The target is a sigma factor-like helix-turn-helix DNA-binding protein from Bacteroidota.

Target sequence: MLVLFEYLNPKERAAYILKEGFDYSHAEIAELLEISTENSRQLLSRANKQLKDSKYSSYSPHLGHSFETVGRYQKALAQADIVELQNLLVDDIKLSADGGTKVQVVSGSEIGKTATATLLVYVQQHFLMGKTFTFQFFNHQPAICFWEHEKLHNCHILQLSEDGLIQEIYSIVDPDTLKNITKLSHI

Starting minibinder: SDDGLTDEEFARRFKRRLRGKYSPEIADDIRAAKEGDDEILNRMMALVMFNLAEMRRQIEERRRR

Predicted complex (target, then binder):
């Protein structure tokens, strides 16, 4: 995927993001990028051709590892796959829960990553089942947001190690903190 | 599907909801990227492709219902 992004110029990437990701019209894209509507159609046509002609299973070392790990984390969590979750965690994994004025921290060195993975599955099964999710970035960190209809209910912000393992998980459930985070959801 | 939507209609609604959750900051992020910051566009592209993969998974699940 990163190799494909390097072959697309910035305007081609922007047009694809706006149209295919967020359902912007070509008129809206043209206004935002300061180009003609015809140029917007041409940019999108070139971007789609490049993406169709290539089949990538990985991202760049810097970005691809992050998305591979985040995707595996979400899938393992949804499937209650404790073994796969363990494989994604560092041994001294830190799990923080922010309920507002109180932050709880769990150290993998005190209970181990197996117990931490079991706790994550427990939380999923008792609090997150049936919710939809989106992937986002908060302050350049990858995050999974869980929604009840149109209301943000919970968010997991992931800190990754340089090896692409999960080093820390911030679980945010406080409504005021969640409202402030969405105001800071710049990539 | 039992909701009466075609796959195309479902996909369009999914993308509009994603836009609503991320707007109004999309324009600011695109403007920041016009200054030559490829990292913003790369993260946005990865975010889009990851959410589209989830959308496709939901479409497949709808087809089984």
């Amino acid at each position: 995927m990163l190799v494909l992004f390097e072959y697309l110029n910035p305007k081609e990437r922007a047009a694809y993001i706006l149209k295919e990701g967020f359902d912007y019209s070509h008129a809206e894209i043209a206004e935002l990028l300061e180009i003609s509507t015809e140029n917007s159609r041409q940019l999108l046509s070139r971007a789609n051709k490049q993406l169709k002609d290539s089949k990538y299973s990985s991202y760049s070392p810097h970005l691809g590892h992050s998305f591979e790990t985040v995707g595996r984390y979400q899938k393992a969590l949804a499937q209650a796959d404790i073994v796969e979750l363990q494989n994604l965690l560092v041994d001294d994994i830190k799990l923080s829960a922010d309920g507002g004025t109180k932050v709880q921290v769990v150290s993998g060195s005190e209970i181990g990553k197996t117990a931490t993975a079991t706790l994550l599955v427990y939380v999923q099964q008792h609090f997150l089942m049936g919710k939809t999710f989106t992937f986002q970035f908060f302050n350049h960190q990858p995050a999974i947001c869980f929604w009840e209809h149109e209301k943000l209910h919970n968010c997991h912000i992931l800190q990754l190690s340089e090896d692409g393992l999960i080093q820390e998980i911030y679980s945010i459930v406080d409504p005021d903190t969640l409202k402030n985070i969405t105001k800071l959801s710049h990539i | 599907s039992d909701d009466g939507l075609t796959d195309e209609e479902f996909a369009r609604r999914f993308k509009r909801r994603l836009r609503g959750k991320y707007s109004p900051e999309i324009a600011d992020d695109i403007r920041a990227a016009k200054e030559g910051d490829d990292e913003i566009l790369n993260r946005m592209m990865a975010l889009v492709m990851f959410n589209l993969a989830e959308m496709r998974r939901q479409i497949e699940e709808r087809r089984r219902r």

All structures and outcomes here are computed predictions, which real binding may not follow.

## Step 1: V48Y

Problem: Summarise the predicted binding consequence of V48Y.

Solution: Greatly reduced binding. Binder V48, in helix 2, nestles against target I17, G21 and F22. With tyrosine, the binder cannot be placed reliably, suggesting that this hydrophobic patch lacks room for the ring.

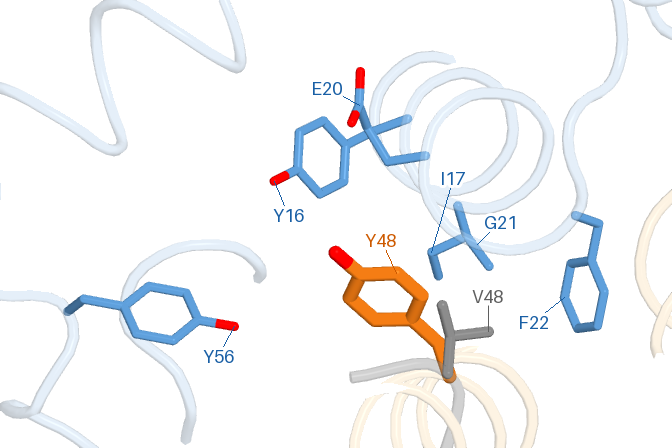
V48Y near target I17, G21 and F22, with the old side chain gray, the new one orange and target residues blue. Each close-up shows one of several predicted models, with close polar atoms joined by dashes; the discussion ignores those that don't recur across predictions.

## Step 2: R16K/D38L

Problem: Is R16K/D38L expected to be deleterious to binding?

Solution: Yes, deleterious. Binder R16 and D38 form salt bridges with target D23 and R13, respectively. Both bridges disappear, leucine only grazes the target, and the binder shifts. Either lost charge pair could matter.

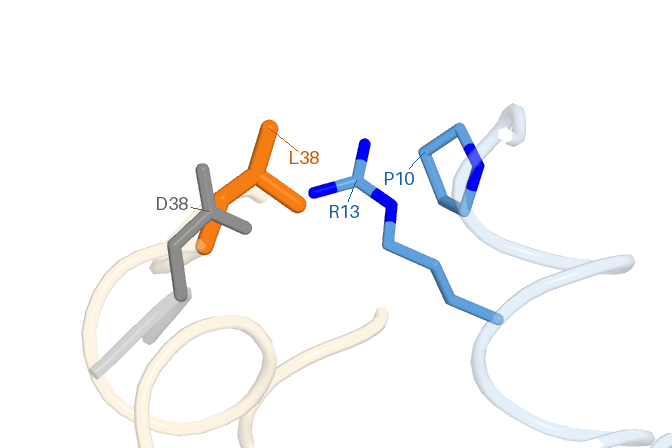
D38L beside target P10 and R13.

## Step 3: R19Y/M45W

Problem: Does R19Y/M45W show enhanced predicted affinity over the parent sequence?

Solution: No, diminished. Binder position 19 loses target F22, Y24 and its salt bridge with E28 as the binder moves. Tryptophan keeps target Y16 and I17 and reaches L8, L51 and Y59, but the pair is still a net loss.

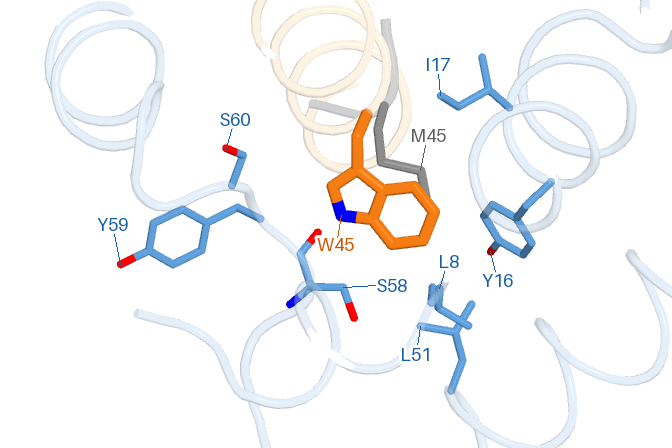
M45W among target L8, Y16, I17 and Y59.

## Step 4: R12Y/N51D

Problem: If R12Y/N51D is made, would you expect a stronger or weaker binder?

Solution: Far weaker, with no dependable binding arrangement. In the parent sequence, R12 touches target D23 and N51 hydrogen-bonds to the backbone of target F135. Aspartate lacks asparagine's hydrogen-bond donor, a possible cause, though neither mutation is isolated.

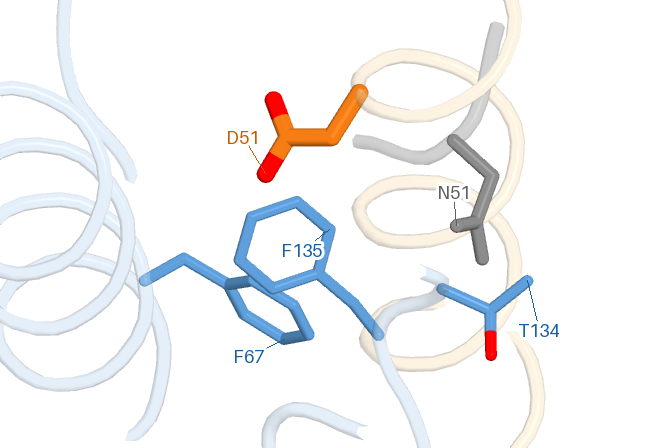
N51D laid onto the earlier design's pose, near target T134 and F135.

## Step 5: N42R

Problem: Does N42R tend to improve or spoil modelled binding?

Solution: It spoils it badly. Binder N42 lies against target F5 and hydrogen-bonds to R13. The variant has no trustworthy placement, perhaps because a long, positive side chain crowds and repels that target arginine.

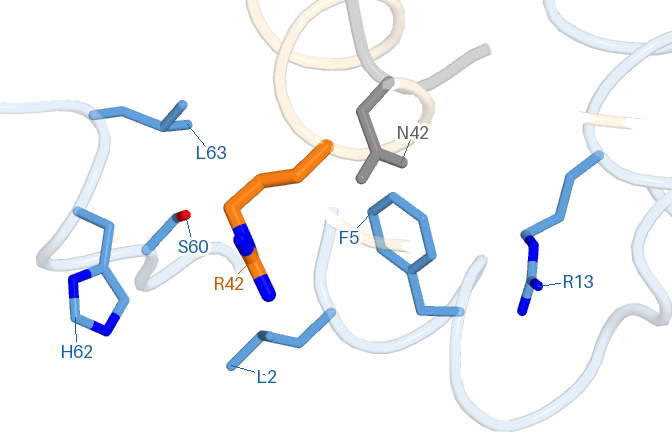
N42R near target F5 and R13.

## Step 6: R16K

Problem: Weaker or stronger in prediction: the binder with R16K?

Solution: Neither. Lysine gives up the salt bridge with target D23, while binder K15 gains contact there. This bridge seems dispensable, pointing to D38L as the likelier liability in step 2.

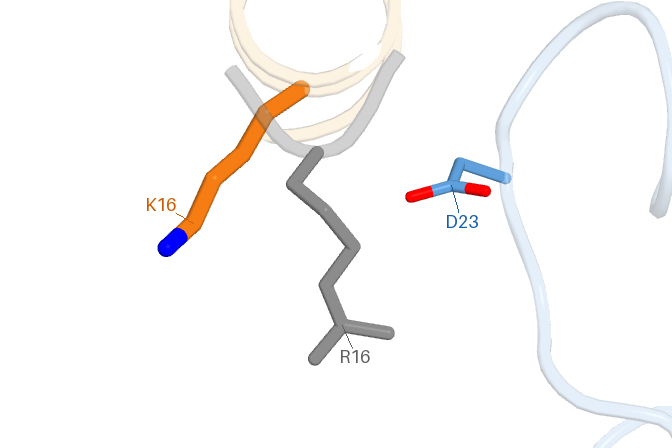
R16K with target D23.

## Step 7: R12S

Problem: Summarise the expected effect of R12S on binding.

Solution: Essentially unaltered binding. Serine replaces arginine's contact with target D23 with a hydrogen bond, so a small polar residue appears sufficient at this spot on helix 1.

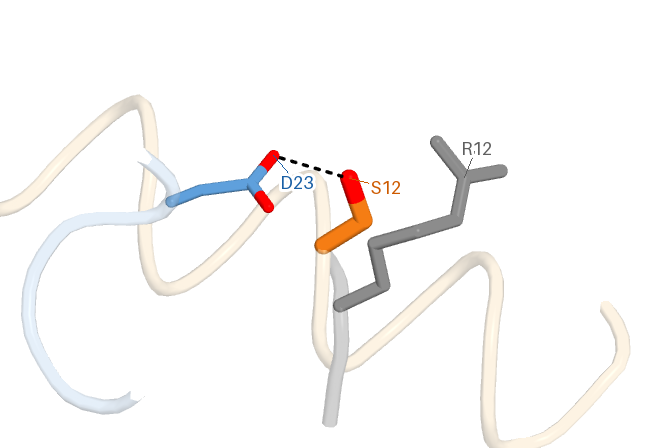
R12S beside target D23.

## Step 8: Y22F

Problem: Is Y22F deleterious to predicted binding?

Solution: No, it is neutral. The binder's ring stays against target F22 and exchanges target I187 for Q136. The hydroxyl seems unnecessary in this arrangement.

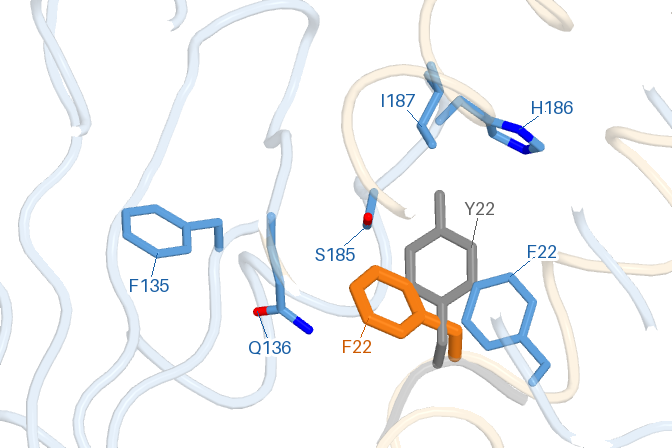
Binder Y22F near target F22, Q136 and I187.

## Step 9: I26F/N51W

Problem: Does I26F/N51W enhance computed affinity over the parent sequence?

Solution: No, it is sharply diminished, and the binder's position becomes uncertain. Binder I26 normally meets target F22 and Y24, while N51 bonds to the target backbone at F135. Either larger ring might disrupt the fit.

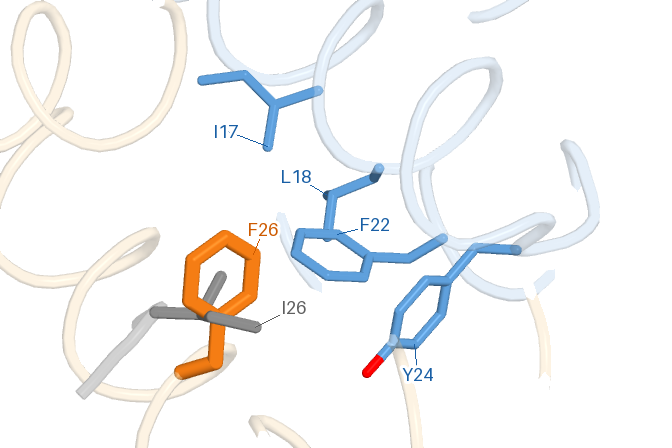
I26F near target F22 and Y24.

## Step 10: K15T/Y22Q

Problem: With K15T/Y22Q, would you predict a stronger or weaker binder?

Solution: Much weaker. Threonine keeps target G21 but loses lysine's salt bridge and backbone hydrogen bond with target E20. Glutamine abandons the aromatic contact with target F22 and finds no lasting partner. Both losses plausibly contribute.

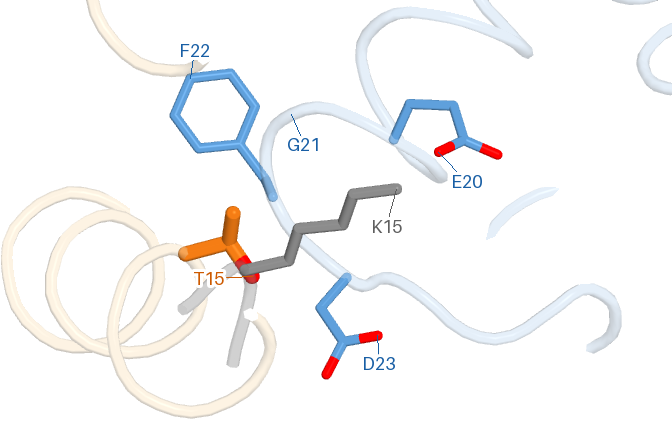
K15T beside target E20 and G21.

## Step 11: R19Y

Problem: Is R19Y alone expected to improve or spoil binding?

Solution: To spoil it. Tyrosine retains target F22 but loses Y24 and the E28 salt bridge. Arginine probably suits this site by combining a long nonpolar stem with a positive tip. R19Y could thus explain step 3, leaving M45W unresolved.

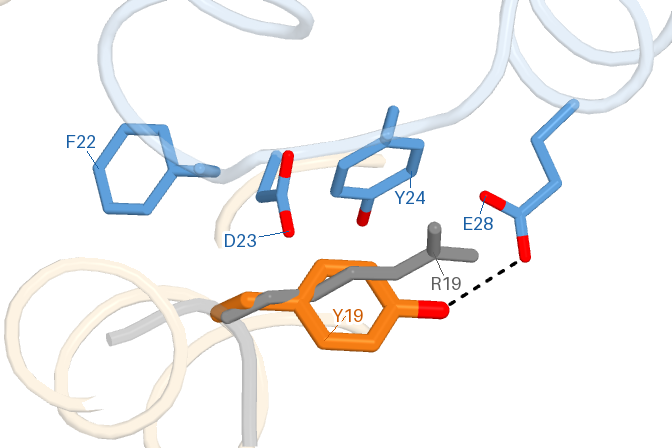
R19Y among target F22, Y24 and E28.

## Step 12: L18S/L52M

Problem: Weaker or stronger, as modelled: the binder with L18S/L52M?

Solution: Far weaker, without a reliable complex. Binder L18 rests on target F22 and T134, whereas L52 only skims target Y16 and E20. Losing hydrophobic bulk at position 18 is the likelier cause, but remains untested alone.

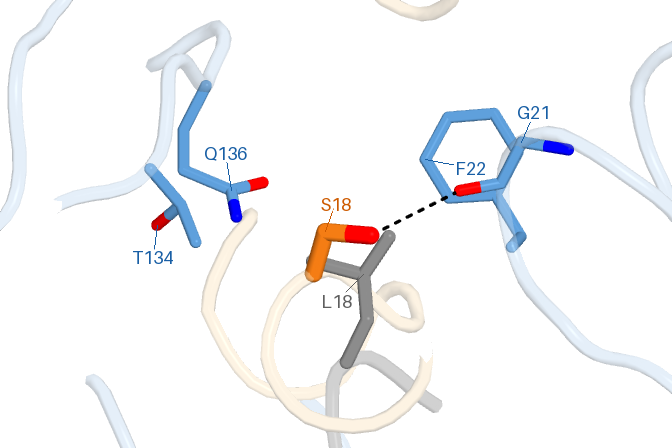
L18S near target F22 and T134.

## Step 13: A27R

Problem: Summarise the computed binding consequence of A27R.

Solution: Little change. Alanine sits against target L32, which arginine merely brushes. The added charge finds no partner, apparently offering nothing to this nonpolar neighbour.

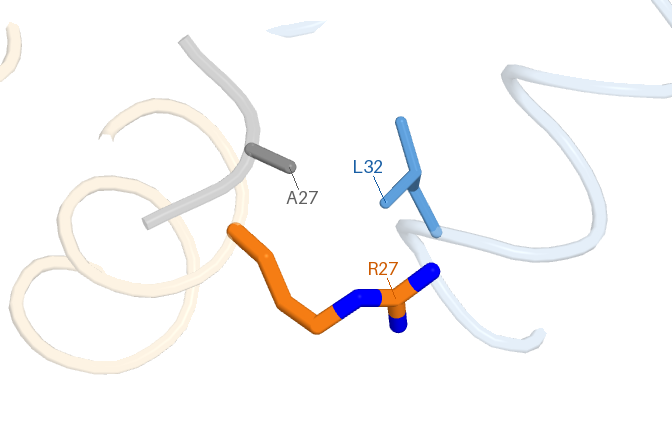
A27R beside target L32.

## Step 14: N42D

Problem: Is N42D predicted to harm binding?

Solution: No, it is neutral. Aspartate forms a salt bridge with target R13 but leaves F5, and binder R43 loses target H140. Together with step 5, this suggests that position 42 accepts short neutral or acidic polar groups. The parent sequence is still the starting design.

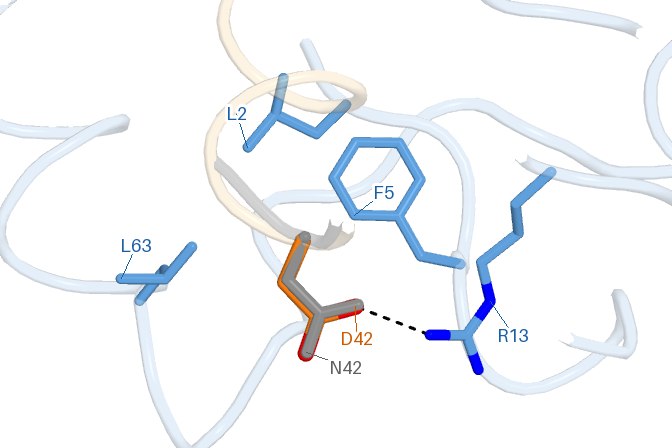
N42D near target F5 and R13.

## Step 15: F50M

Problem: Does F50M show enhanced predicted affinity over the parent sequence?

Solution: Yes, enhanced, and it is carried forward. Methionine keeps target F67, V70 and F135 while losing G71. Its flexible chain may fit this hydrophobic patch better than a rigid ring. Helix 1 contacts also rearrange, with binder F14 reaching target T134, so the benefit may not be purely local.

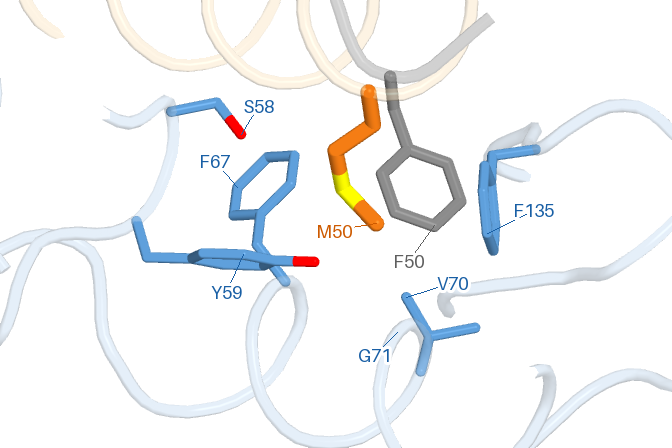
F50M among target F67, V70 and F135.

## Step 16: S23A/A46E

Problem: If S23A/A46E is added, would you expect a stronger or weaker binder?

Solution: Stronger, and both mutations join the parent sequence. Binder position 23, previously without a stable partner, now meets target L32. At position 46, glutamate keeps target F67, adds F5 and L63, and hydrogen-bonds to the G64 backbone. Either the new nonpolar contact or the longer reach could be responsible.

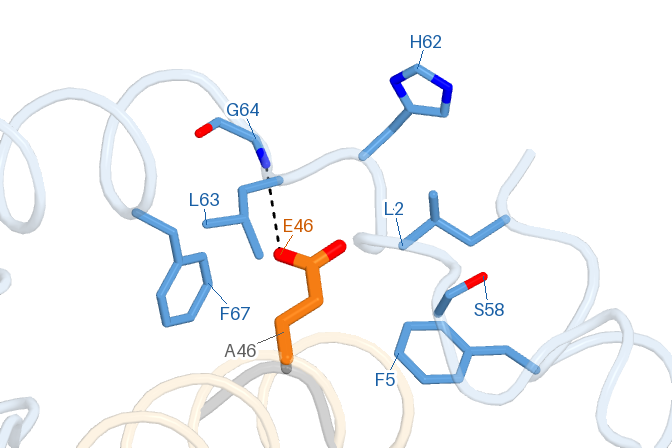
A46E near target F5, L63, G64 and F67.

## Step 17: L47N

Problem: Does L47N tend to improve or spoil computed binding?

Solution: It improves it, and is kept. Leucine contacts target F67, F135, Q136 and I187. Asparagine retains Q136 and hydrogen-bonds to the F137 backbone, which leucine's side chain cannot do. The binder shifts, and its Y22 bonds to target T134. These polar contacts may outweigh the lost packing.

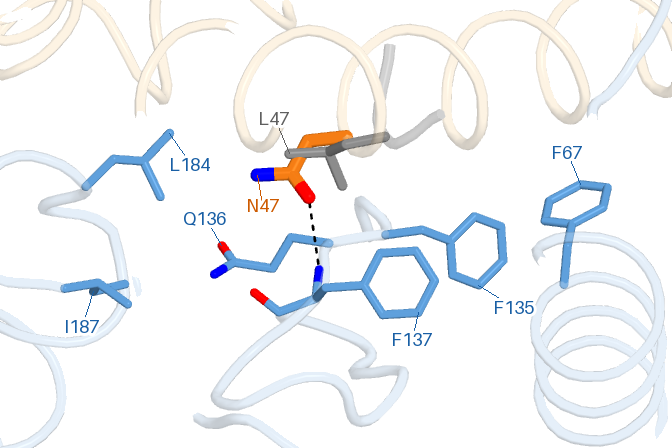
L47N beside target F135, Q136 and F137.

## Step 18: A53R

Problem: Weaker or stronger in prediction: the binder with A53R?

Solution: Neither, so the parent sequence stays. Both residues touch target F67, and arginine gains no salt bridge, so its length and charge appear to add little.

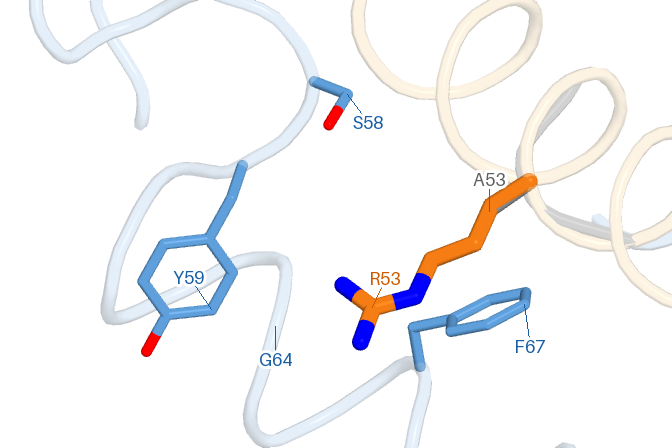
A53R near target F67.

## What the target wants

The best design carries S23A/A46E/L47N/F50M and is predicted to bind far better than the start.

Final sequence: SDDGLTDEEFARRFKRRLRGKYAPEIADDIRAAKEGDDEILNRMMENVMMNLAEMRRQIEERRRR

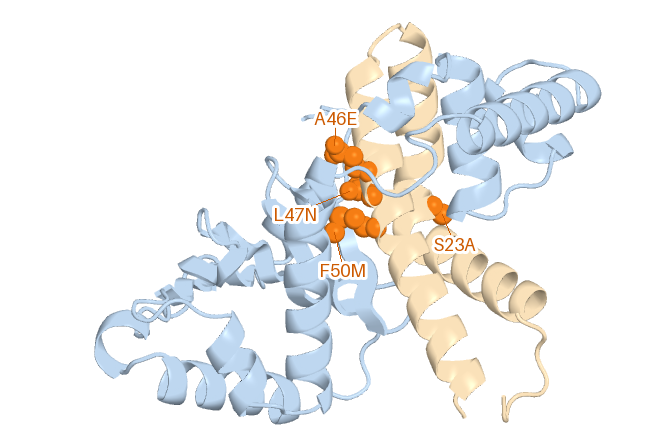
The final complex, with the target pale blue, the binder pale orange and side chains that differ from the start as orange spheres.

The predictions favor a hydrophobic core around target F22, formed by binder L18, I26, a compact V48 and an aromatic residue at position 22. Beside it, they favor positive K15 and R19, paired with target E20 and E28. Support for K15, L18, I26 and the need for a ring comes from contacts and paired mutations.

Along helix 2, they favor flexible, nonpolar M50, a short polar residue at 42 facing target R13, and the amides N47 and N51 bonding to the target strand at F137 and F135. A23 and E46 help as a pair, although their contacts change in the final complex, where E46 lies against target F137.

Binder positions 12, 16, 27 and 53 tolerate the single mutations tried, without gain. The predictions argue against tyrosine at 19 or 48 and arginine at 42, and, less directly, against replacing D38 or N51.